User: The target is a putative bacterial toxin-antitoxin system toxin component of the PIN family.

Target sequence: MSDSKRFVIDSNLLISRLLLPDSASARAVRCALACGTLLFSKESLTELGQVLQRPKFDRYLTLPERRHFLLLLHRIGQEVVITRRVQACRDPKDDMILEVALNGQAHAIITGDKDLLVLHPYLGVPILTAAQFLETYGSDAAL

Starting nanobody, numbered sequentially along the chain: DVQLQASGGGSVQAGGSLRLSCVASQNILNFFYMGWYRQVPGSQRERVALISFKRKEYAGSVEGRFTISRDNAKNSIYLQMNNLKPEDSAVYYCRADDFRDYWGQGTQVTVSS

This is the structural model for those sequences.
Amino acid sequence: MSDSKRFVIDSNLLISRLLLPDSASARAVRCALACGTLLFSKESLTELGQVLQRPKFDRYLTLPERRHFLLLLHRIGQEVVITRRVQACRDPKDDMILEVALNGQAHAIITGDKDLLVLHPYLGVPILTAAQFLETYGSDAAL
Amino acid sequence: DVQLQASGGGSVQAGGSLRLSCVASQNILNFFYMGWYRQVPGSQRERVALISFKRKEYAGSVEGRFTISRDNAKNSIYLQMNNLKPEDSAVYYCRADDFRDYWGQGTQVTVSS
């Protein structure tokens, strides 16, 4: 039985790989998929769908592309059932990320959100920027 | 599994033209983007051109000389390379992305002065 690494990546980082495919964020997402799997909950996937509907993405992504992105993520990632809730952040979106990581036994959270980054490490889970993640895991992935 | 087959490379004198083709083993509408990269020995691959549904982007060194295009019916992208220079000599790779990263085997382009 293979125990691949497990990562939680915030919505903005996941979307940025579509918009800026050679960015540090894009490289981090590819590295995470090379080293393991992405975790999500029903709630975190719903939030990603809401972020993708923002008008600022209209010039970059068609509606079918946005639906395809969500369906593909659901297929290739691992859904975590949330049984333990937390209230550590002012924004419920950020608690949702922490809940996925705890309930899924994530190896790391990858985010640019400073409100999450200041909690590092959260109950033993590293919270890293894309750059910090690449420093730790980047030598293991062919980029 | 996705396969990308690049072709159309060859030898040409400076100032000449070549057209590269990349055929995907599945519907290219399933990819978020496709593109062309190139590599000379001892260097990193560099992006040459990128195409998505709404955007085309080019490296500055090739802008105005190279054109990326897509033919959805043939599951192919192309790179029209005009006014070629010796600096354009490289192995050219086709790339596609659907969360997973796919690369073709590459096709050699050699530009002699």
């Amino acid at each position: 039985m293979s125990d691949s690494k497990r990562f939680v990546i915030d919505s903005n980082l996941l979307i940025s790989r579509l918009l800026l495919p050679d960015s540090a964020s894009a490289r981090a997402v590819r590295c995470a998929l090379a080293c393991g799997t992405l975790l999500f909950s029903k709630e975190s996937l719903t939030e990603l769908g809401q972020v993708l509907q923002r008008p600022k993405f209209d010039r970059y992504l068609t509606l079918p592309e946005r639906r395809h992105f969500l369906l593909l993520l659901h297929r290739i990632g691992q859904e975590v059932v949330i049984t333990r809730r937390v209230q550590a952040c002012r924004d419920p979106k950020d608690d949702m990320i922490l809940e996925v990581a705890l309930n899924g036994q994530a190896h790391a959270i990858i985010t640019g959100d400073k409100d999450l980054l200041v909690l590092h490490p959260y109950l033993g889970v590293p919270i890293l920027t894309a750059a910090q993640f690449l420093e730790t895991y980047g030598s293991d992935a062919a980029l | 599994d996705v396969q990308l087959q690049a072709s159309g490379g060859g030898s040409v004198q400076a100032g000449g033209s070549l057209r590269l083709s990349c055929v995907a083993s599945q519907n290219i509408l399933n990819f978020f983007y496709m593109g062309w990269y190139r590599q000379v020995p001892g260097s990193q691959r560099e992006r040459v051109a990128l195409i998505s549904f709404k955007r085309k982007e080019y490296a500055g060194s090739v802008e105005g000389r190279f054109t990326i295009s897509r033919d959805n019916a043939k599951n192919s992208i192309y790179l029209q390379m005009n006014n070629l220079k010796p600096e354009d000599s490289a192995v050219y790779y086709c790339r596609a992305d659907d969360f997973r990263d796919y690369w073709g085997q590459g096709t050699q382009v050699t530009v002699s002065s």

Model: All structures here are computed models of the two proteins together, and every binding outcome is a prediction from them, not a measurement.

User: What does Tyr33His/Phe99His do to the nanobody?

Model: Tyr33, in CDR1, touches the target's Pro21. Phe99, in CDR3, lies among the target's Leu33, Phe69, Leu72, Leu73 and Ile76. Predicted binding is far weaker than for the starting design, with no reliable pose. Polar histidine probably suits that greasy patch poorly, though either mutation could be responsible.

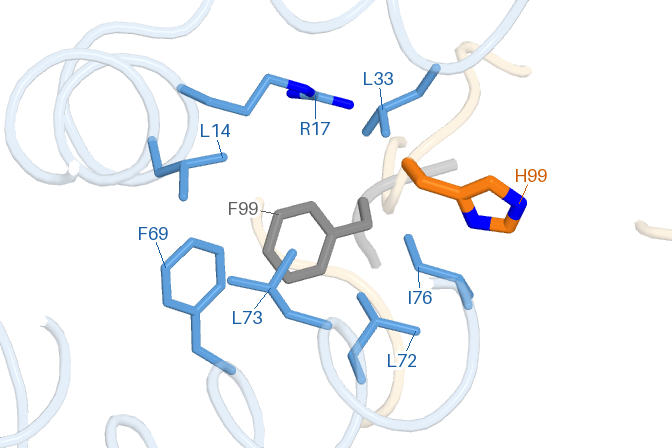
Phe99His beside the target's Leu33, Phe69, Leu72 and Ile76, with the old side chain gray, the new one orange and target residues blue. Dashes in these pictures mark polar contacts in a single prediction; the text follows the consensus of the predictions, so the two can differ.

User: What about Phe32Met in CDR1?

Model: Phe32 rests against the target's Leu18, His68, Phe69 and Leu72. The mutation is computed to be unfavorable, and the binder's placement becomes uncertain. Methionine is hydrophobic too, so the site may need the ring's broad, rigid shape.

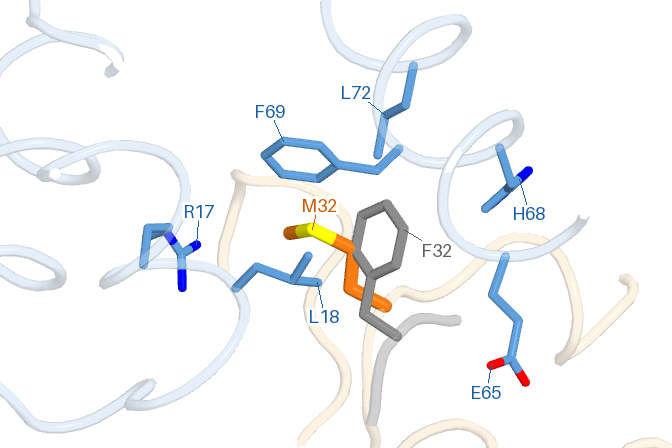
Phe32Met with the target's Leu18, His68, Phe69 and Leu72.

User: And Asp98Glu in CDR3?

Model: Asp98 touches the target's Leu72. Predicted binding is weaker. The longer Glu98 reaches a salt bridge with the target's Arg75, so the contacts don't explain the loss.

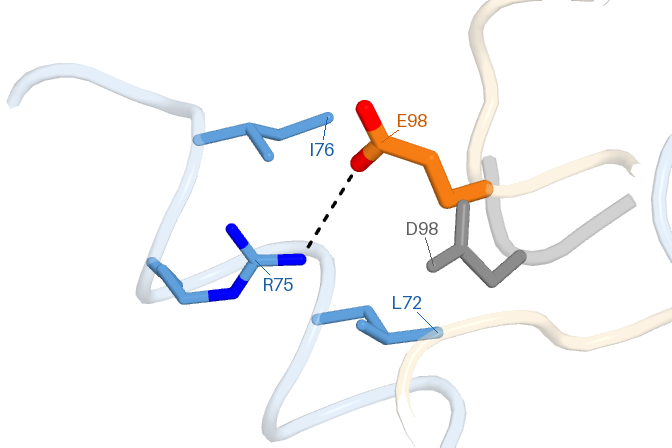
Asp98Glu near the target's Leu72, Arg75 and Ile76.

User: How does Arg55Phe fare in CDR2?

Model: Arg55 hydrogen-bonds to the target backbone at Leu18 and Leu19 and leans on the target's Tyr60. The change is computed to be strongly unfavorable, leaving no dependable pose. A phenyl ring cannot donate those hydrogen bonds, which may be why.

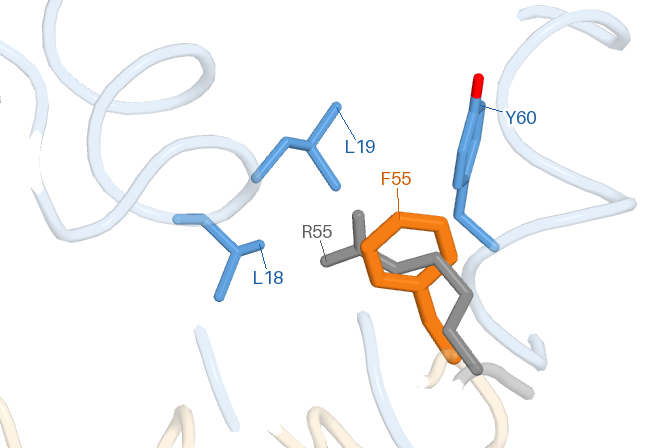
Arg55Phe with the target's Leu18, Leu19 and Tyr60.

User: What happens with Phe32Leu/Leu50Ile/Phe53Tyr?

Model: Phe32 covers the patch around the target's Leu18 and Phe69. In CDR2, Leu50 meets the target's Pro21, and Phe53 its Thr62 and Glu65. These conservative swaps give weaker predicted binding and an unresolved pose. Losing the ring at 32 would fit the methionine result, but the three effects cannot be separated.

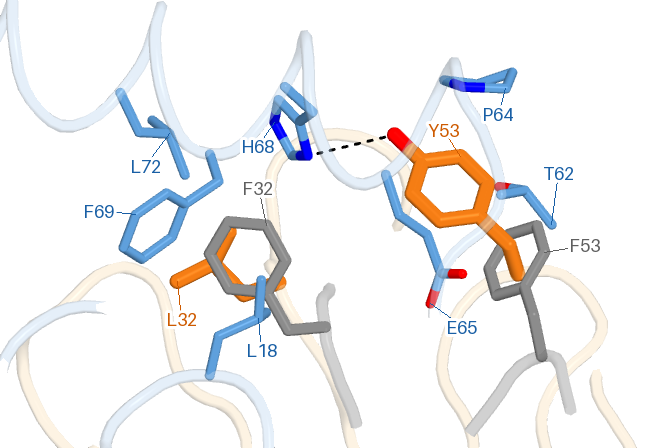
Phe32Leu/Phe53Tyr with the target's Leu18, Thr62, Glu65 and Phe69.

User: And Arg55Ile/Asp101Glu?

Model: Arg55 bonds to the target backbone, while Asp101, in CDR3, forms a salt bridge with the target's Arg30. Predicted binding is much weaker, and no pose is trustworthy. Glutamate keeps the charge, so the lost arginine is the likelier cause.

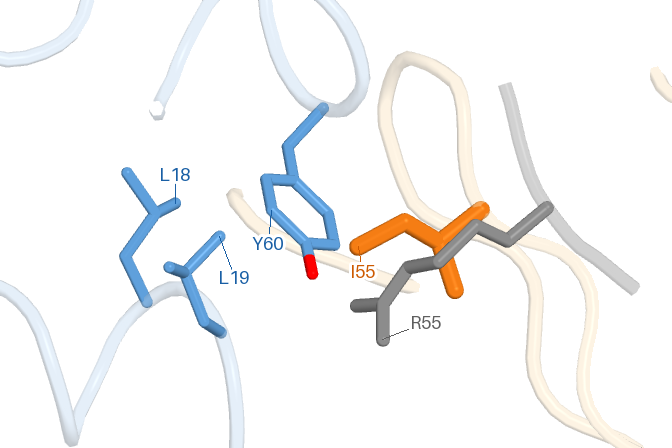
Arg55Ile beside the target's Leu18, Leu19 and Tyr60.

User: What does Asp97Ser do?

Model: Asp97, in CDR3, makes a salt bridge with the target's Arg17. The variant is computed to be unfavorable, with no settled placement. Short, neutral serine presumably cannot replace that charge pairing.

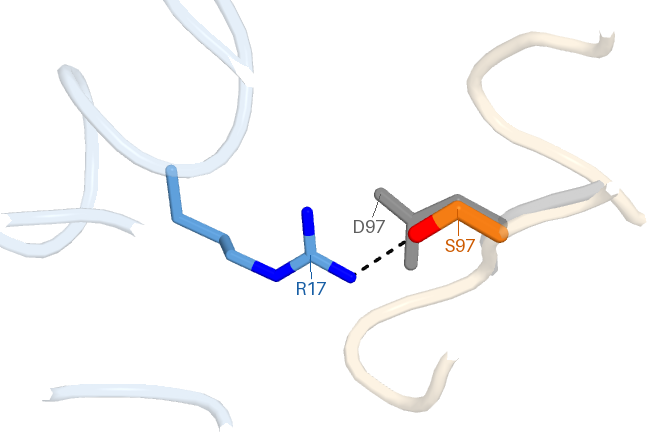
Asp97Ser and the target's Arg17.

User: How about Arg55Glu?

Model: Arg55 donates hydrogen bonds to the target's Leu18 and Leu19 backbone. With the charge reversed, predicted binding is far weaker and the pose uncertain. A carboxylate cannot donate to backbone carbonyls and would likely repel them.

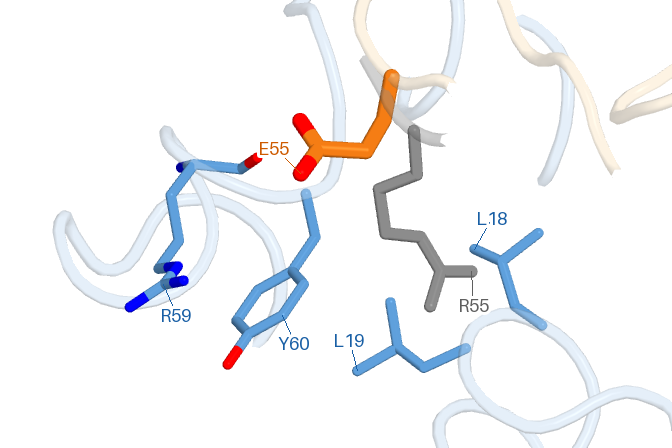
Arg55Glu with the target's Leu18, Leu19, Arg59 and Tyr60.

User: What about Asp98Leu/Arg100Phe?

Model: Asp98 sits against the target's Leu72, and Arg100, also in CDR3, has no consistent target contact. The pair is computed to be highly unfavorable, and no reliable complex emerges. The old contacts don't explain this; two more hydrophobic residues might alter the loop's shape.

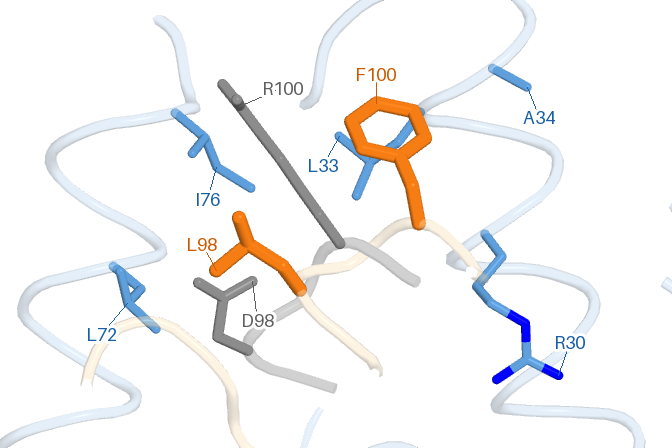
Asp98Leu/Arg100Phe near the target's Arg30, Leu33, Leu72 and Ile76.

User: And Phe32Glu/Asp98Ile/Arg100Trp?

Model: Phe32 and Asp98 both touch the target's Leu72, with Phe32 also covering Leu18, His68 and Phe69; Arg100 has no steady partner. Predicted binding is much weaker, without a credible pose. Putting a charge into Phe32's hydrophobic site is probably costly, though the CDR3 mutations may contribute.

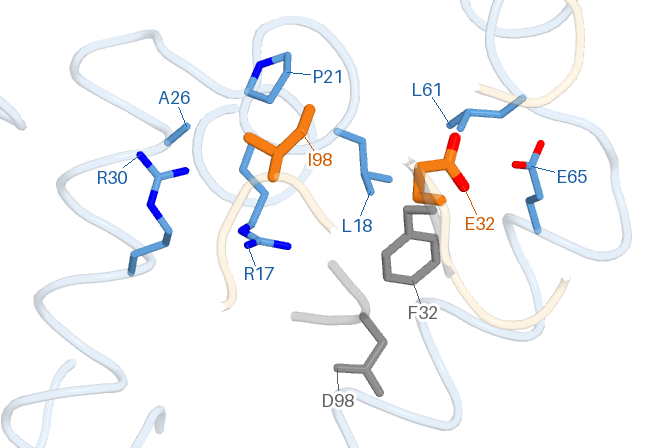
Phe32Glu/Asp98Ile, laid onto the earlier design's pose, with the target's Arg17, Leu18, Arg30 and Glu65.

User: What does Arg95Thr do?

Model: Arg95, in CDR3, forms a salt bridge with the target's Asp22 but also lies near its like-charged Arg30. The mutation is computed to be very unfavorable, and the pose is undetermined. The bridge apparently matters more than any repulsion relieved.

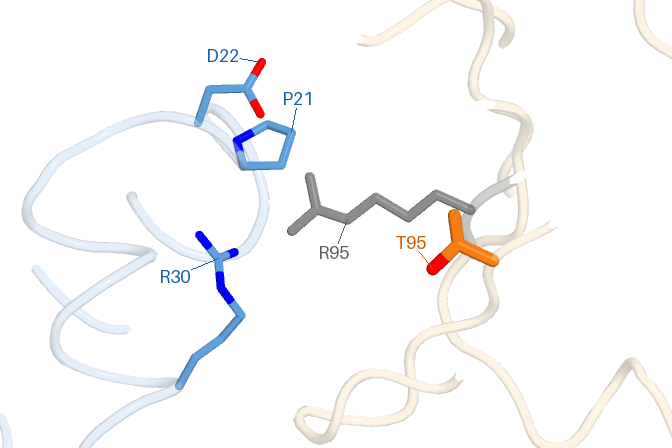
Arg95Thr with the target's Pro21, Asp22 and Arg30.

User: How does Phe53Thr fare?

Model: Phe53 lies against the target's Thr62 and Glu65. Predicted binding is stronger, and this variant replaces the starting design as the running best. Thr53 hydrogen-bonds to Glu65, suggesting that a small hydroxyl side chain suits this polar spot better than a bulky ring.

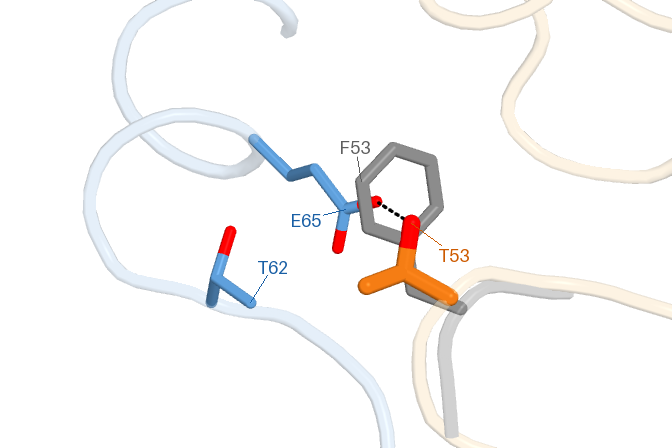
Phe53Thr beside the target's Thr62 and Glu65.

User: What if Phe32His/Asp98Glu is added to that?

Model: Phe32 contacts the target's Leu18, His68, Phe69 and Leu72, while Asp98 only grazes Leu72. Predicted binding is weaker than for the running best. His32 hydrogen-bonds to the target's Arg17 and keeps Leu18 and Phe69, but loses His68 and Leu72. Glu98 touches Leu72 and again pairs with Arg75. The new polar contacts may not repay the lost packing, though Asp98Glu was also unfavorable alone.

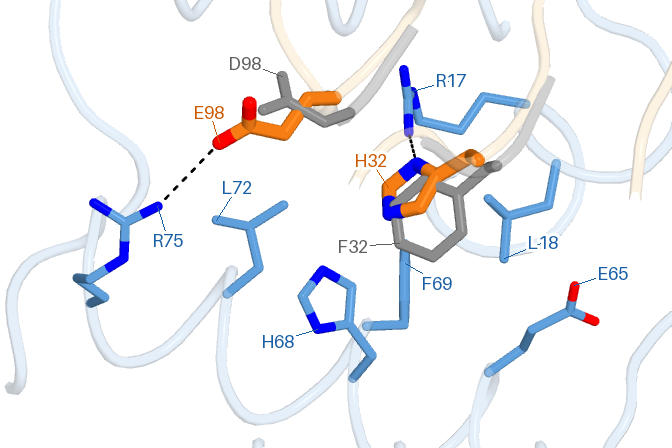
Phe32His/Asp98Glu with the target's Arg17, Leu18, Phe69, Leu72 and Arg75.

User: And Arg100Gln/Asp101His?

Model: In the running best, Arg100 hydrogen-bonds to the target's Leu33 backbone, and Asp101 has its salt bridge with Arg30. The pair is computed to be favorable and is carried forward with Thr53. Gln100 makes a backbone hydrogen bond with the target's Arg17, and His101 stays against Arg30 without the bridge. The binder's Tyr33 and Asp97 also gain contacts with Arg17, while Phe32 loses the target's His68. A better fit around Arg17 may be the reason, but neither mutation can be credited alone.

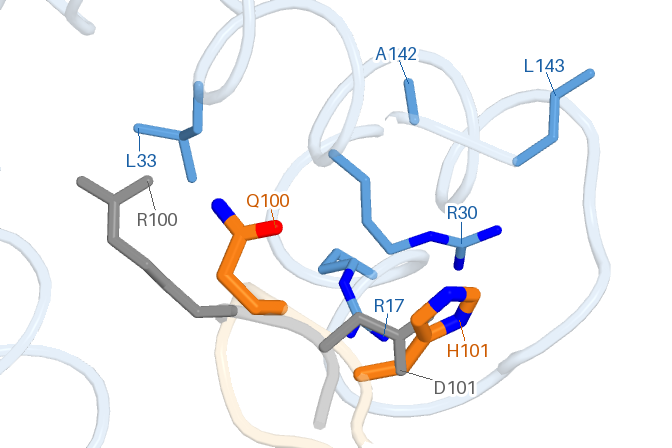
Arg100Gln/Asp101His near the target's Arg17, Arg30 and Leu33.

User: What about Arg55Val?

Model: Arg55 now bonds to the target's Leu19 backbone and rests on Tyr60. Predicted binding is far weaker, with no dependable pose. Like the other replacements here, valine lacks arginine's reach, charge and hydrogen-bond donors, any of which could matter.

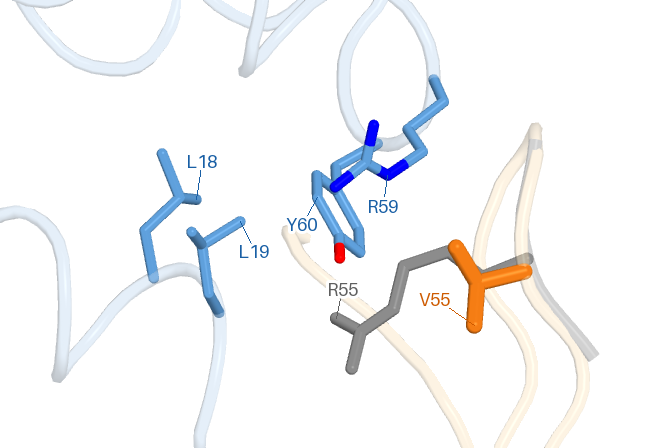
Arg55Val with the target's Leu18, Leu19, Arg59 and Tyr60.

User: What does Asn30Asp/Asp98Arg/Phe99Leu do?

Model: Asn30, in CDR1, touches the target's His68 and makes a backbone hydrogen bond with it. Asp98 and Phe99 each make one with the target's Arg17, and Phe99 fills the patch around Leu33 and Phe69. The variant is computed to be favorable and becomes the running best.

Asp30 only brushes His68. Arg98 keeps the Arg17 bond and lies along Leu72. Leu99 retains Leu33, Phe69, Leu72 and Ile76 but loses Arg17, Val29 and Leu73. Elsewhere, the binder's Phe32 gains Leu61 and regains His68, Tyr33 trades its Arg17 bonds for the Leu18 backbone, and Thr53 loses contact with Thr62. The smaller leucine may let Phe32 settle more fully, but no mutation is isolated.

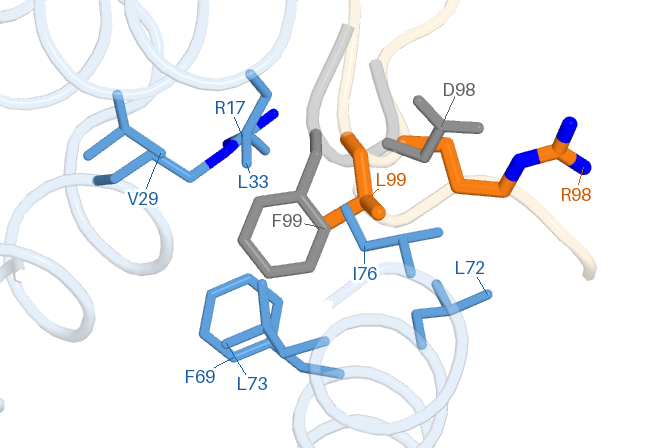
Asp98Arg/Phe99Leu with the target's Arg17, Leu33, Phe69, Leu72 and Ile76.

User: Which design is best overall?

Model: That one, which carries Asn30Asp/Phe53Thr/Asp98Arg/Phe99Leu/Arg100Gln/Asp101His. Its predicted binding is far stronger than the starting design's, and its interface is modelled with confidence.

Final sequence: DVQLQASGGGSVQAGGSLRLSCVASQNILDFFYMGWYRQVPGSQRERVALISTKRKEYAGSVEGRFTISRDNAKNSIYLQMNNLKPEDSAVYYCRADRLQHYWGQGTQVTVSS

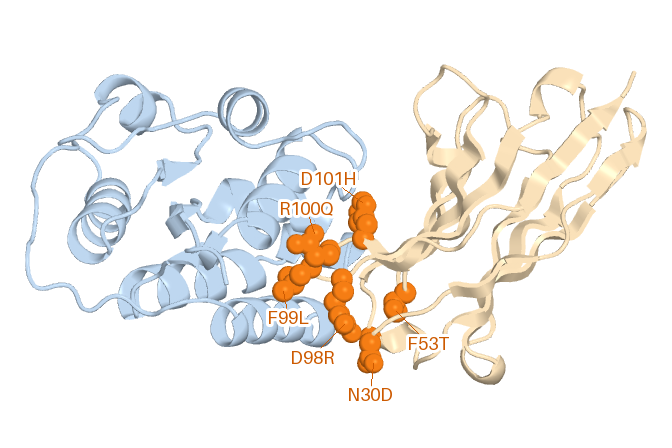
The whole final complex, with the target pale blue, the binder pale orange and side chains that differ from the start as orange spheres.

User: So what does this target want from a binder?

Model: The predictions favor hydrophobic side chains on the helical surface around the target's Phe69 and Leu72: phenylalanine at binder position 32, and leucine or phenylalanine at 99. They also favor two charge pairings, binder Arg95 with target Asp22 and binder Asp97 with target Arg17. The framework's Tyr37 and Arg47 engage Asp22 too, though neither was varied.

In CDR2, the predictions favor threonine at 53 to bond with the target's Glu65, and arginine at 55. Every replacement of Arg55 is computed to be strongly unfavorable, although in the final model it keeps only its Tyr60 contact. Arg98 along the target's Leu72, and Gln100 and His101, which end up hydrogen-bonded to its Arg30, are favored only as parts of combinations.

The predictions argue against replacing Phe32, Arg55, Arg95 or Asp97, and against glutamate at 98 despite its extra salt bridge. Less certainly, since these came with other mutations, they disfavor histidine at 33 and 99 and hydrophobic residues at 98 and 100.